# Recognizing a charged surface on a glycoside hydrolase

A surface that mixes positive and negative side chains is awkward to bind: a partner must displace water from both without bringing like charges together. Here an antibody Fv faces such a site on a glycoside hydrolase from Alphaproteobacteria. All structures and binding outcomes described are computed, not measured.

Target: MARDEAGWDYCYNTQGTEGIDVEDAKYLYRRDKAREAGLLWGSYHFAGLEGSDGVRQADHYIGFVRPRDDEFICFDCEKHGTFENMRLFVERVRQRLGRYPAIYGRRLLRTLMHGNGESIVTRGILWYDEYPPPTYNLPRQSLPEGWDDWTLWQYTDGRSGPQPQVTPGAGRVDRSVFKGSSEALISAWPFARD

Starting antibody: VH: EVQLVESGGVLVKPGGSLKLSCAASGFDFELFPMSWVRQTPEKRLEWVATISSGGDRTYYTDDVKGRFTVSRDNARNNLFLQMSHLRSEDTGIYYCSRLSIPFGKIFWGRGTTLTVSS VL: DIQMTQSPTSLSVSVGETVTITCRISENVYNRLAWYQQKEGKSPQLLVYATDNLEDGVPSRFSGSGSGTQYSLKINSLQSEDFGNYYCQHSKFFRITFGGGTKVEIK

The predicted pose of the binder on its target:
Amino acid sequence: MARDEAGWDYCYNTQGTEGIDVEDAKYLYRRDKAREAGLLWGSYHFAGLEGSDGVRQADHYIGFVRPRDDEFICFDCEKHGTFENMRLFVERVRQRLGRYPAIYGRRLLRTLMHGNGESIVTRGILWYDEYPPPTYNLPRQSLPEGWDDWTLWQYTDGRSGPQPQVTPGAGRVDRSVFKGSSEALISAWPFARD
Amino acid sequence: EVQLVESGGVLVKPGGSLKLSCAASGFDFELFPMSWVRQTPEKRLEWVATISSGGDRTYYTDDVKGRFTVSRDNARNNLFLQMSHLRSEDTGIYYCSRLSIPFGKIFWGRGTTLTVSS
Amino acid sequence: DIQMTQSPTSLSVSVGETVTITCRISENVYNRLAWYQQKEGKSPQLLVYATDNLEDGVPSRFSGSGSGTQYSLKINSLQSEDFGNYYCQHSKFFRITFGGGTKVEIK
């Protein structure tokens, strides 16, 4: 879930797909609920294991999610993925949707981007994941190579990181912040880049 | 190839009604918001209406609220503008338009001409 | 409501001259500003979007610049095919606003 300066109620992002053939069973339900609530909507594709072809992953994501023009799209390399499959995913998404997906990650992403900072992967915004001690209001670690700054920062998983960690009505959840004002968030959504 | 082809523009008397149609092809119509933009005889461009991808939200310029209704049929790739209580100032070329939210740009149709005159 | 003021309203210029058209907006539009060219009898055609991104197929003599509430379109070494009307445009999600237009005609 992403928030602007005014809070959480503008934006909601959830997993749509994983690998080449997994669909999130609750994706359509969550999408429909978010649309009823008037939220800005987005989805991410969770990276498959190294044998999962990046083009097939992109086609699976696009085919199931059917991202609307005003919806956020993202590649999530939190636990799995290779640089080659990420690059292929990004290239295929650009080819089919005419825009670059955001990239989400931290440790694995940093490893994958080492020596690869001049790639097509960095044309999308960074959704950076780091849970610093609760007294901090900014990430502490160096960003993955190729990005000068983050656009979205996931600062808590509902247990670690700064407050707030609880969302009214949803409990302890992943929470992110946008680097900017609420006006800037609305103007930048869905964070497309060329 | 992306195409937007409008139809239905004719001469109509003040107070009359008319429905404009737009046939879309060459892209996934259901994924895009769609707009109507008109051009006056003085060559000014005026936004008229926008409808969301799913058709669940509609937006209108103040001048047409209560008189115009935008709608879409995603199964047939059609956009519509139902107009009533037409006035002479509604005269112009009506463009079907595909709006790109991410990039803030418009793809324009061919246009259809509406004349409102006695 | 967003007000967009285009200047000048018209220009009379010769082939080879450099032209600058300005668009002033009543509020910050965060670089979400596009420029269109319309030739007589044709639909508008996109030139520049997001302030300074040149649309594919548009000649490099066209360029955009600006930030905040003021934006410009520049035509370097104007060609005979560049005469026509020019419009700036902003969209705030589903709502669209246009400038009043600038007519560029041969001197």

Residues are numbered sequentially along each chain. Each design is compared with the reference, the best design so far.

## The heavy-chain loops

Heavy Gly54Val is predicted to impair binding severely. The CDR-H2 glycine only grazes target Arg68, and the valine variant has no reliable pose. So slight a contact explains little; the loop may need glycine's small size or backbone freedom.

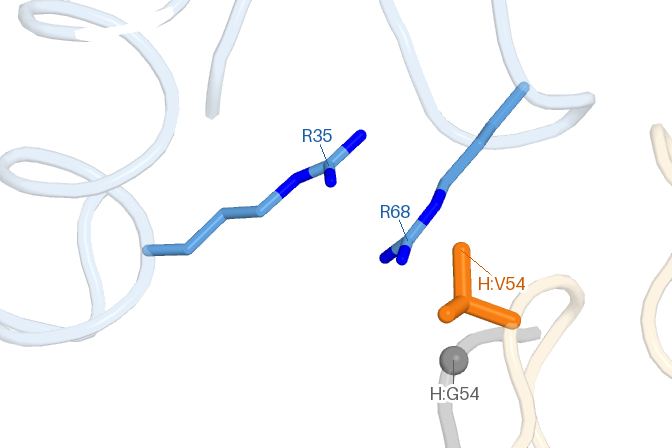
Heavy Gly54Val near target Arg35 and Arg68, with the old side chain gray, the new one orange and target residues blue. Each close-up shows one of several predicted models, with close polar atoms joined by dashes; only those that persist from model to model count as bonds in the text.

With heavy Phe32Ala, the antibody is predicted to bind far more weakly. The CDR-H1 ring rests against target Asp69, and without it the complex cannot be modelled with confidence. Alanine probably leaves a gap in the interface or within the loop.

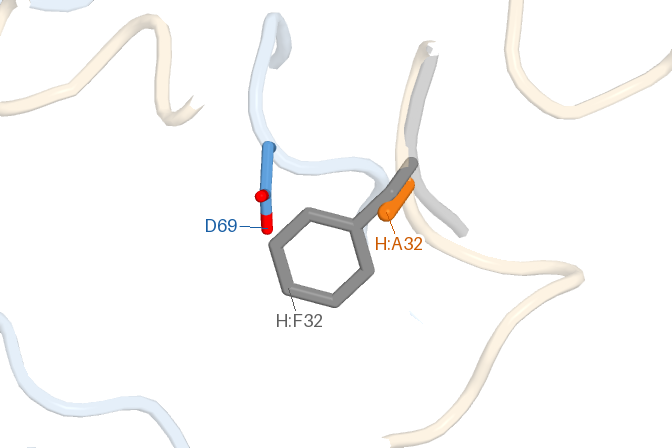
Heavy Phe32Ala beside target Asp69.

The predicted effect of heavy Pro102Tyr is negative. This CDR-H3 proline lies against target Asp69, Arg99, Pro190 and Ala192. Tyrosine keeps the last three and hydrogen-bonds to the Asp69 backbone, but the pose shifts. Heavy Asp28 gains a salt bridge to target Arg96, while heavy Leu31 loses its backbone hydrogen bond to Asp69 and heavy Phe32 loses its packing there. The losses apparently outweigh the gains.

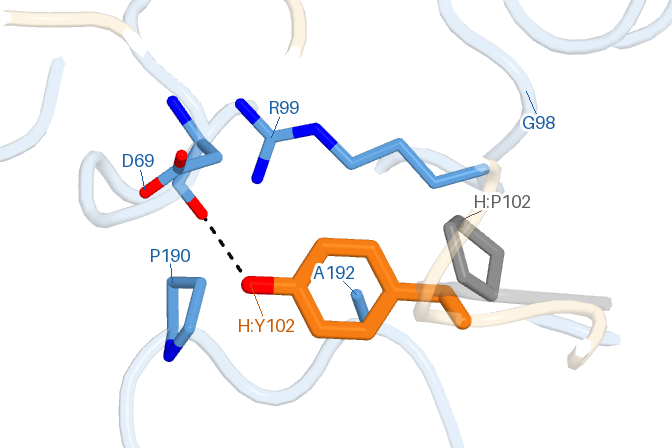
Heavy Pro102Tyr among target Asp69, Arg99, Pro190 and Ala192, with the old binder laid onto the new pose.

## The light-chain edge

Light Tyr30Ile is predicted to be strongly deleterious. The CDR-L1 tyrosine covers target Glu183, Ala184 and Ser187, whereas isoleucine yields no trustworthy placement. A shorter, branched side chain may be a poor substitute for the flat ring.

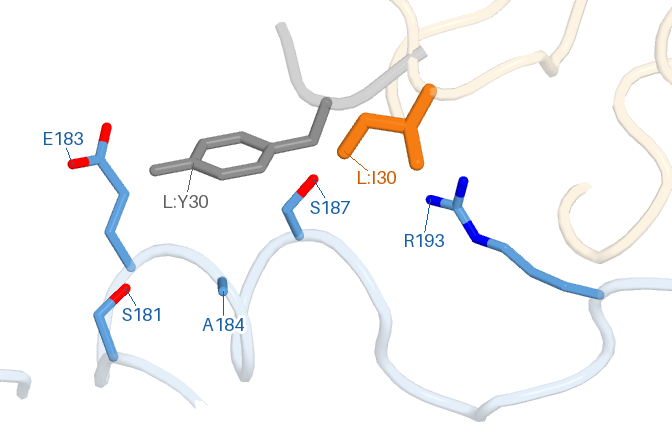
Light Tyr30Ile near target Glu183, Ala184 and Ser187.

## Around target residues 66 to 70

Heavy Asp28Ser and Ser53Thr together are predicted to destabilize the complex greatly. In the reference, Asp28 brushes target Arg66 and Ser53 sits against target Arg68; the variant has no dependable pose. Either the lost charge or the added branch could be responsible.

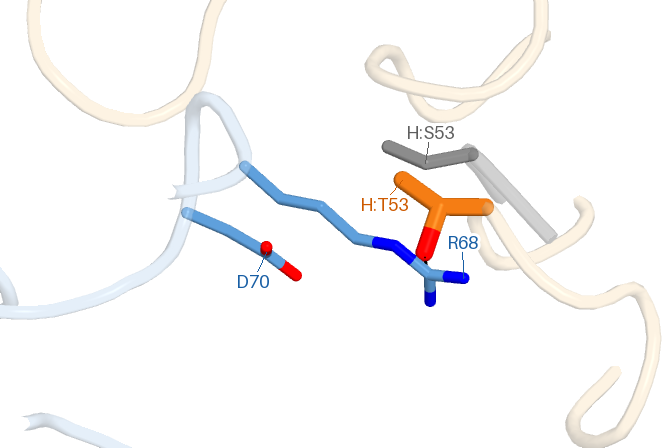
Heavy Ser53Thr beside target Arg68 and Asp70.

Heavy Ser53Tyr is predicted to improve binding. Where serine meets only target Arg68, tyrosine spans Arg68, Asp69 and Asp70, hydrogen-bonding to both aspartates and to the Asp70 backbone. A broad ring with a neutral hydroxyl seems well suited to these mixed charges. Heavy Asp28 also gains a salt bridge to target Arg96, although a few packing contacts disappear, including that of light Tyr30 with target Glu183. This design becomes the reference.

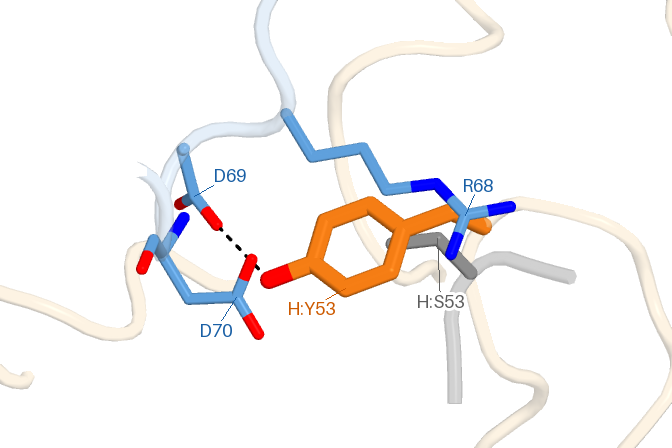
Heavy Ser53Tyr with target Arg68, Asp69 and Asp70.

## CDR-H3 and the flanking loops

Heavy Ile106Arg is predicted to weaken binding. Neither residue touches the target steadily, so contacts offer no explanation. Isoleucine may help support CDR-H3.

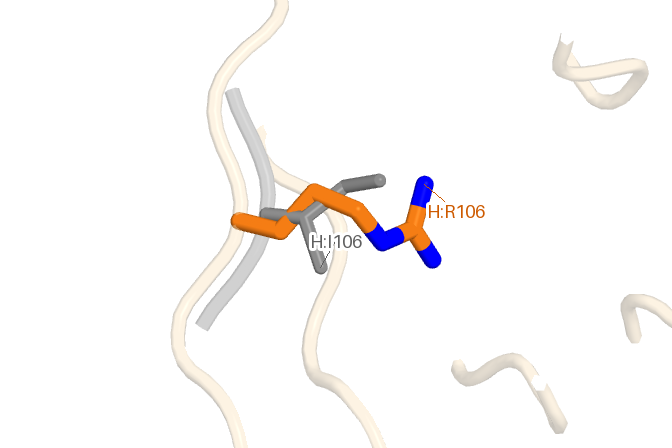
Heavy Ile106Arg, with no target residue close enough to draw.

For heavy Asp28Pro with Ile101Gln, the predicted effect is strongly negative. Asp28 now pairs with target Arg66 and Arg96, while Ile101 lies against target Asp69 and Asp70 and makes a backbone hydrogen bond to Asp69. No credible pose remains. Proline cannot form the salt bridges and glutamine replaces a hydrophobic surface, but their effects cannot be separated.

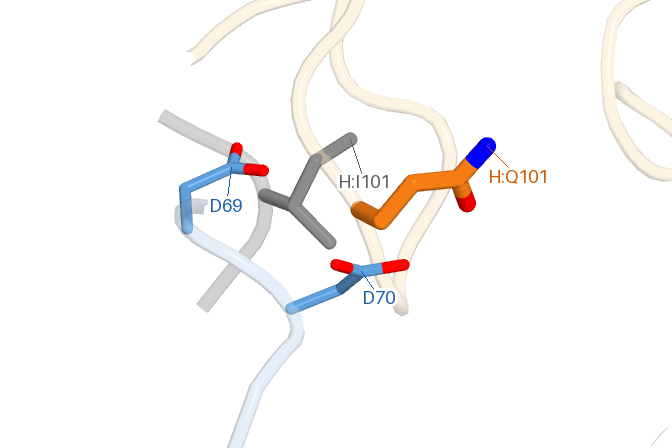
Heavy Ile101Gln beside target Asp69 and Asp70.

Combining heavy Asp28Gln and Phe103Leu is predicted to impair binding sharply. Glutamine removes the charge facing target Arg66 and Arg96, and leucine removes a ring that contacts target Arg99, Ala192, Arg193 and Asp194. Either loss might explain why the variant's position is uncertain.

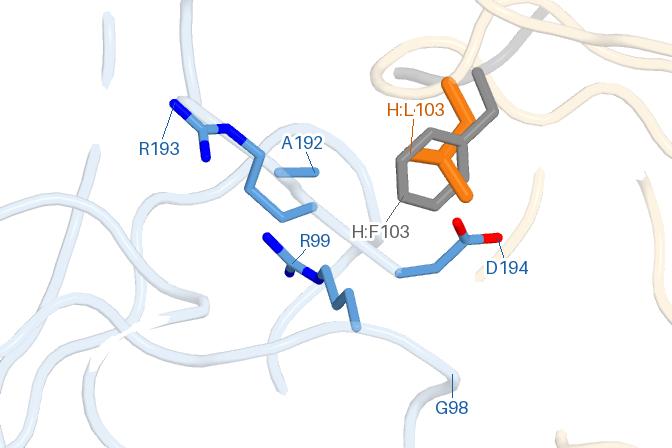
Heavy Phe103Leu among target Arg99, Ala192, Arg193 and Asp194.

A design carrying heavy Pro102Asp and light Asp56Ala is predicted to bind much more weakly. Pro102 fits against target Asp69, Pro190 and Ala192, while light Asp56 hardly reaches target Arg94. The variant settles into no convincing pose. A carboxylate beside Asp69 and two nonpolar residues is a plausible cause, though the light-chain mutation may contribute.

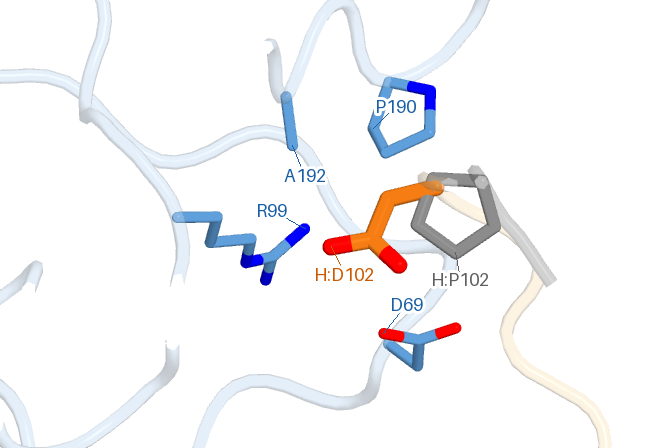
Heavy Pro102Asp near target Asp69, Arg99, Pro190 and Ala192.

## The target's arginines and the periphery

Heavy Glu30Asp is predicted to be beneficial. Both acids form a salt bridge with target Arg66, so the contacts alone do not explain the gain. The shorter side chain may give up less freedom on pairing. The mutation joins heavy Tyr53 in the new reference.

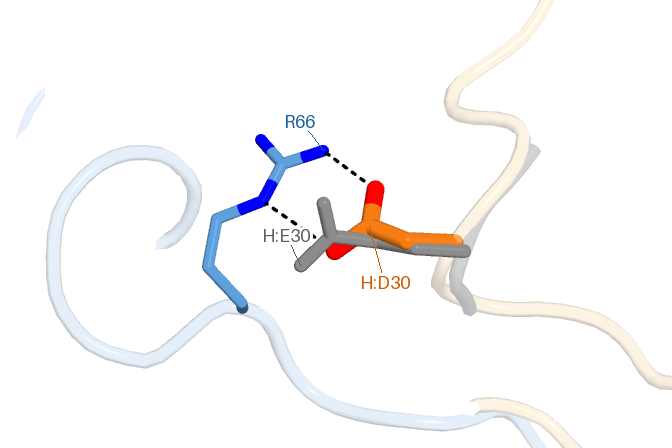
Heavy Glu30Asp facing target Arg66.

Heavy Tyr53Arg is predicted to destabilize the complex severely. Tyrosine contacts target Arg68, Asp69 and Asp70 and hydrogen-bonds to the latter two; arginine gives no reliable arrangement. Although the aspartates might attract a cation, repulsion from Arg68 and loss of the ring may matter more.

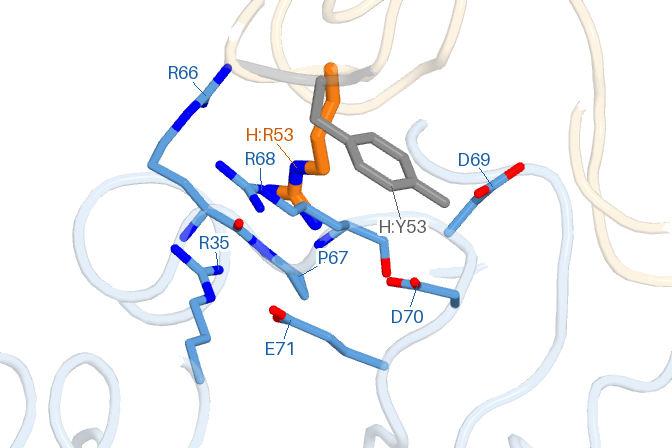
Heavy Tyr53Arg near target Arg68, Asp69 and Asp70, with the variant laid onto the earlier pose.

With heavy Asp28Glu and light Arg32Lys, the antibody is predicted to bind more tightly. Glutamate keeps the salt bridges to target Arg66 and Arg96, and its packing moves from the former to the latter. Light Arg32 has no steady contact in the reference, and lysine only skims target Ser187. Heavy Tyr53 regains a hydrogen bond to target Asp70, and heavy Ile101 regains its packing there. Glutamate's longer reach may help, but neither mutation is tested alone. Both enter the reference.

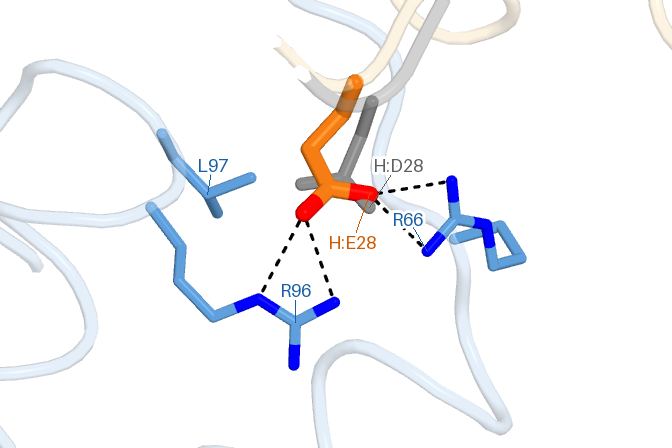
Heavy Asp28Glu near target Arg66, Arg96 and Leu97.

Heavy Ile106Arg paired with light Tyr30Phe is predicted to be deleterious. Phenylalanine meets target Ser187 more fully than tyrosine does, and heavy position 106 still makes no steady contact. However, heavy Ile101 loses its packing against target Asp69 and Asp70. Since Ile106Arg is also unfavorable alone, it may account for the result, leaving the effect of Tyr30Phe unresolved.

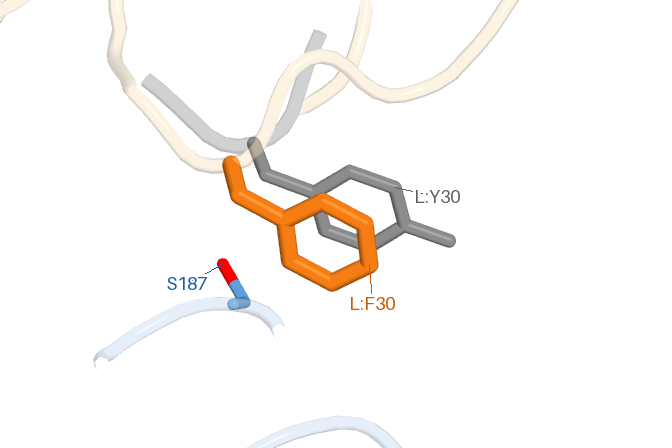
Light Tyr30Phe beside target Ser187.

## The assembled interface

The best design carries heavy Asp28Glu, Glu30Asp and Ser53Tyr with light Arg32Lys. It is predicted to bind far more tightly than the starting antibody, and its interface is modelled with confidence.

Final antibody: VH: EVQLVESGGVLVKPGGSLKLSCAASGFEFDLFPMSWVRQTPEKRLEWVATISYGGDRTYYTDDVKGRFTVSRDNARNNLFLQMSHLRSEDTGIYYCSRLSIPFGKIFWGRGTTLTVSS VL: DIQMTQSPTSLSVSVGETVTITCRISENVYNKLAWYQQKEGKSPQLLVYATDNLEDGVPSRFSGSGSGTQYSLKINSLQSEDFGNYYCQHSKFFRITFGGGTKVEIK

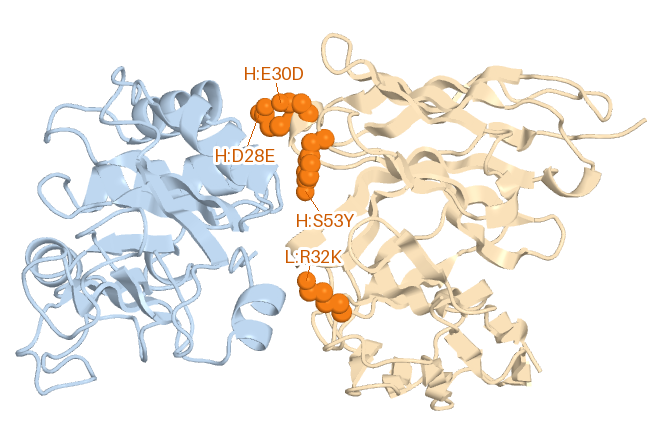
The final complex, with the target pale blue, the binder pale orange and side chains that differ from the start as orange spheres.

The predictions favor acids facing the target's arginines: heavy Glu28 between Arg66 and Arg96, and heavy Asp30 at Arg66. Along target Arg68 to Asp70, they favor a neutral, hydrogen-bonding ring at heavy 53, with target Asp69 enclosed by heavy Leu31, Phe32, Ile101 and Pro102. At the target's C-terminus, heavy Phe103 supplies aromatic packing, while heavy Lys105 and light Tyr49 meet target Asp194 through a salt bridge and a hydrogen bond.

The predictions disfavor arginine at heavy 53 or 106, valine in place of heavy Gly54, tyrosine in place of heavy Pro102, and loss of the ring at heavy 32 or light 30. Removing the acid at heavy 28, making heavy 101 polar, charging heavy 102 and shrinking heavy 103 also look unfavorable, though that evidence comes only from paired mutations.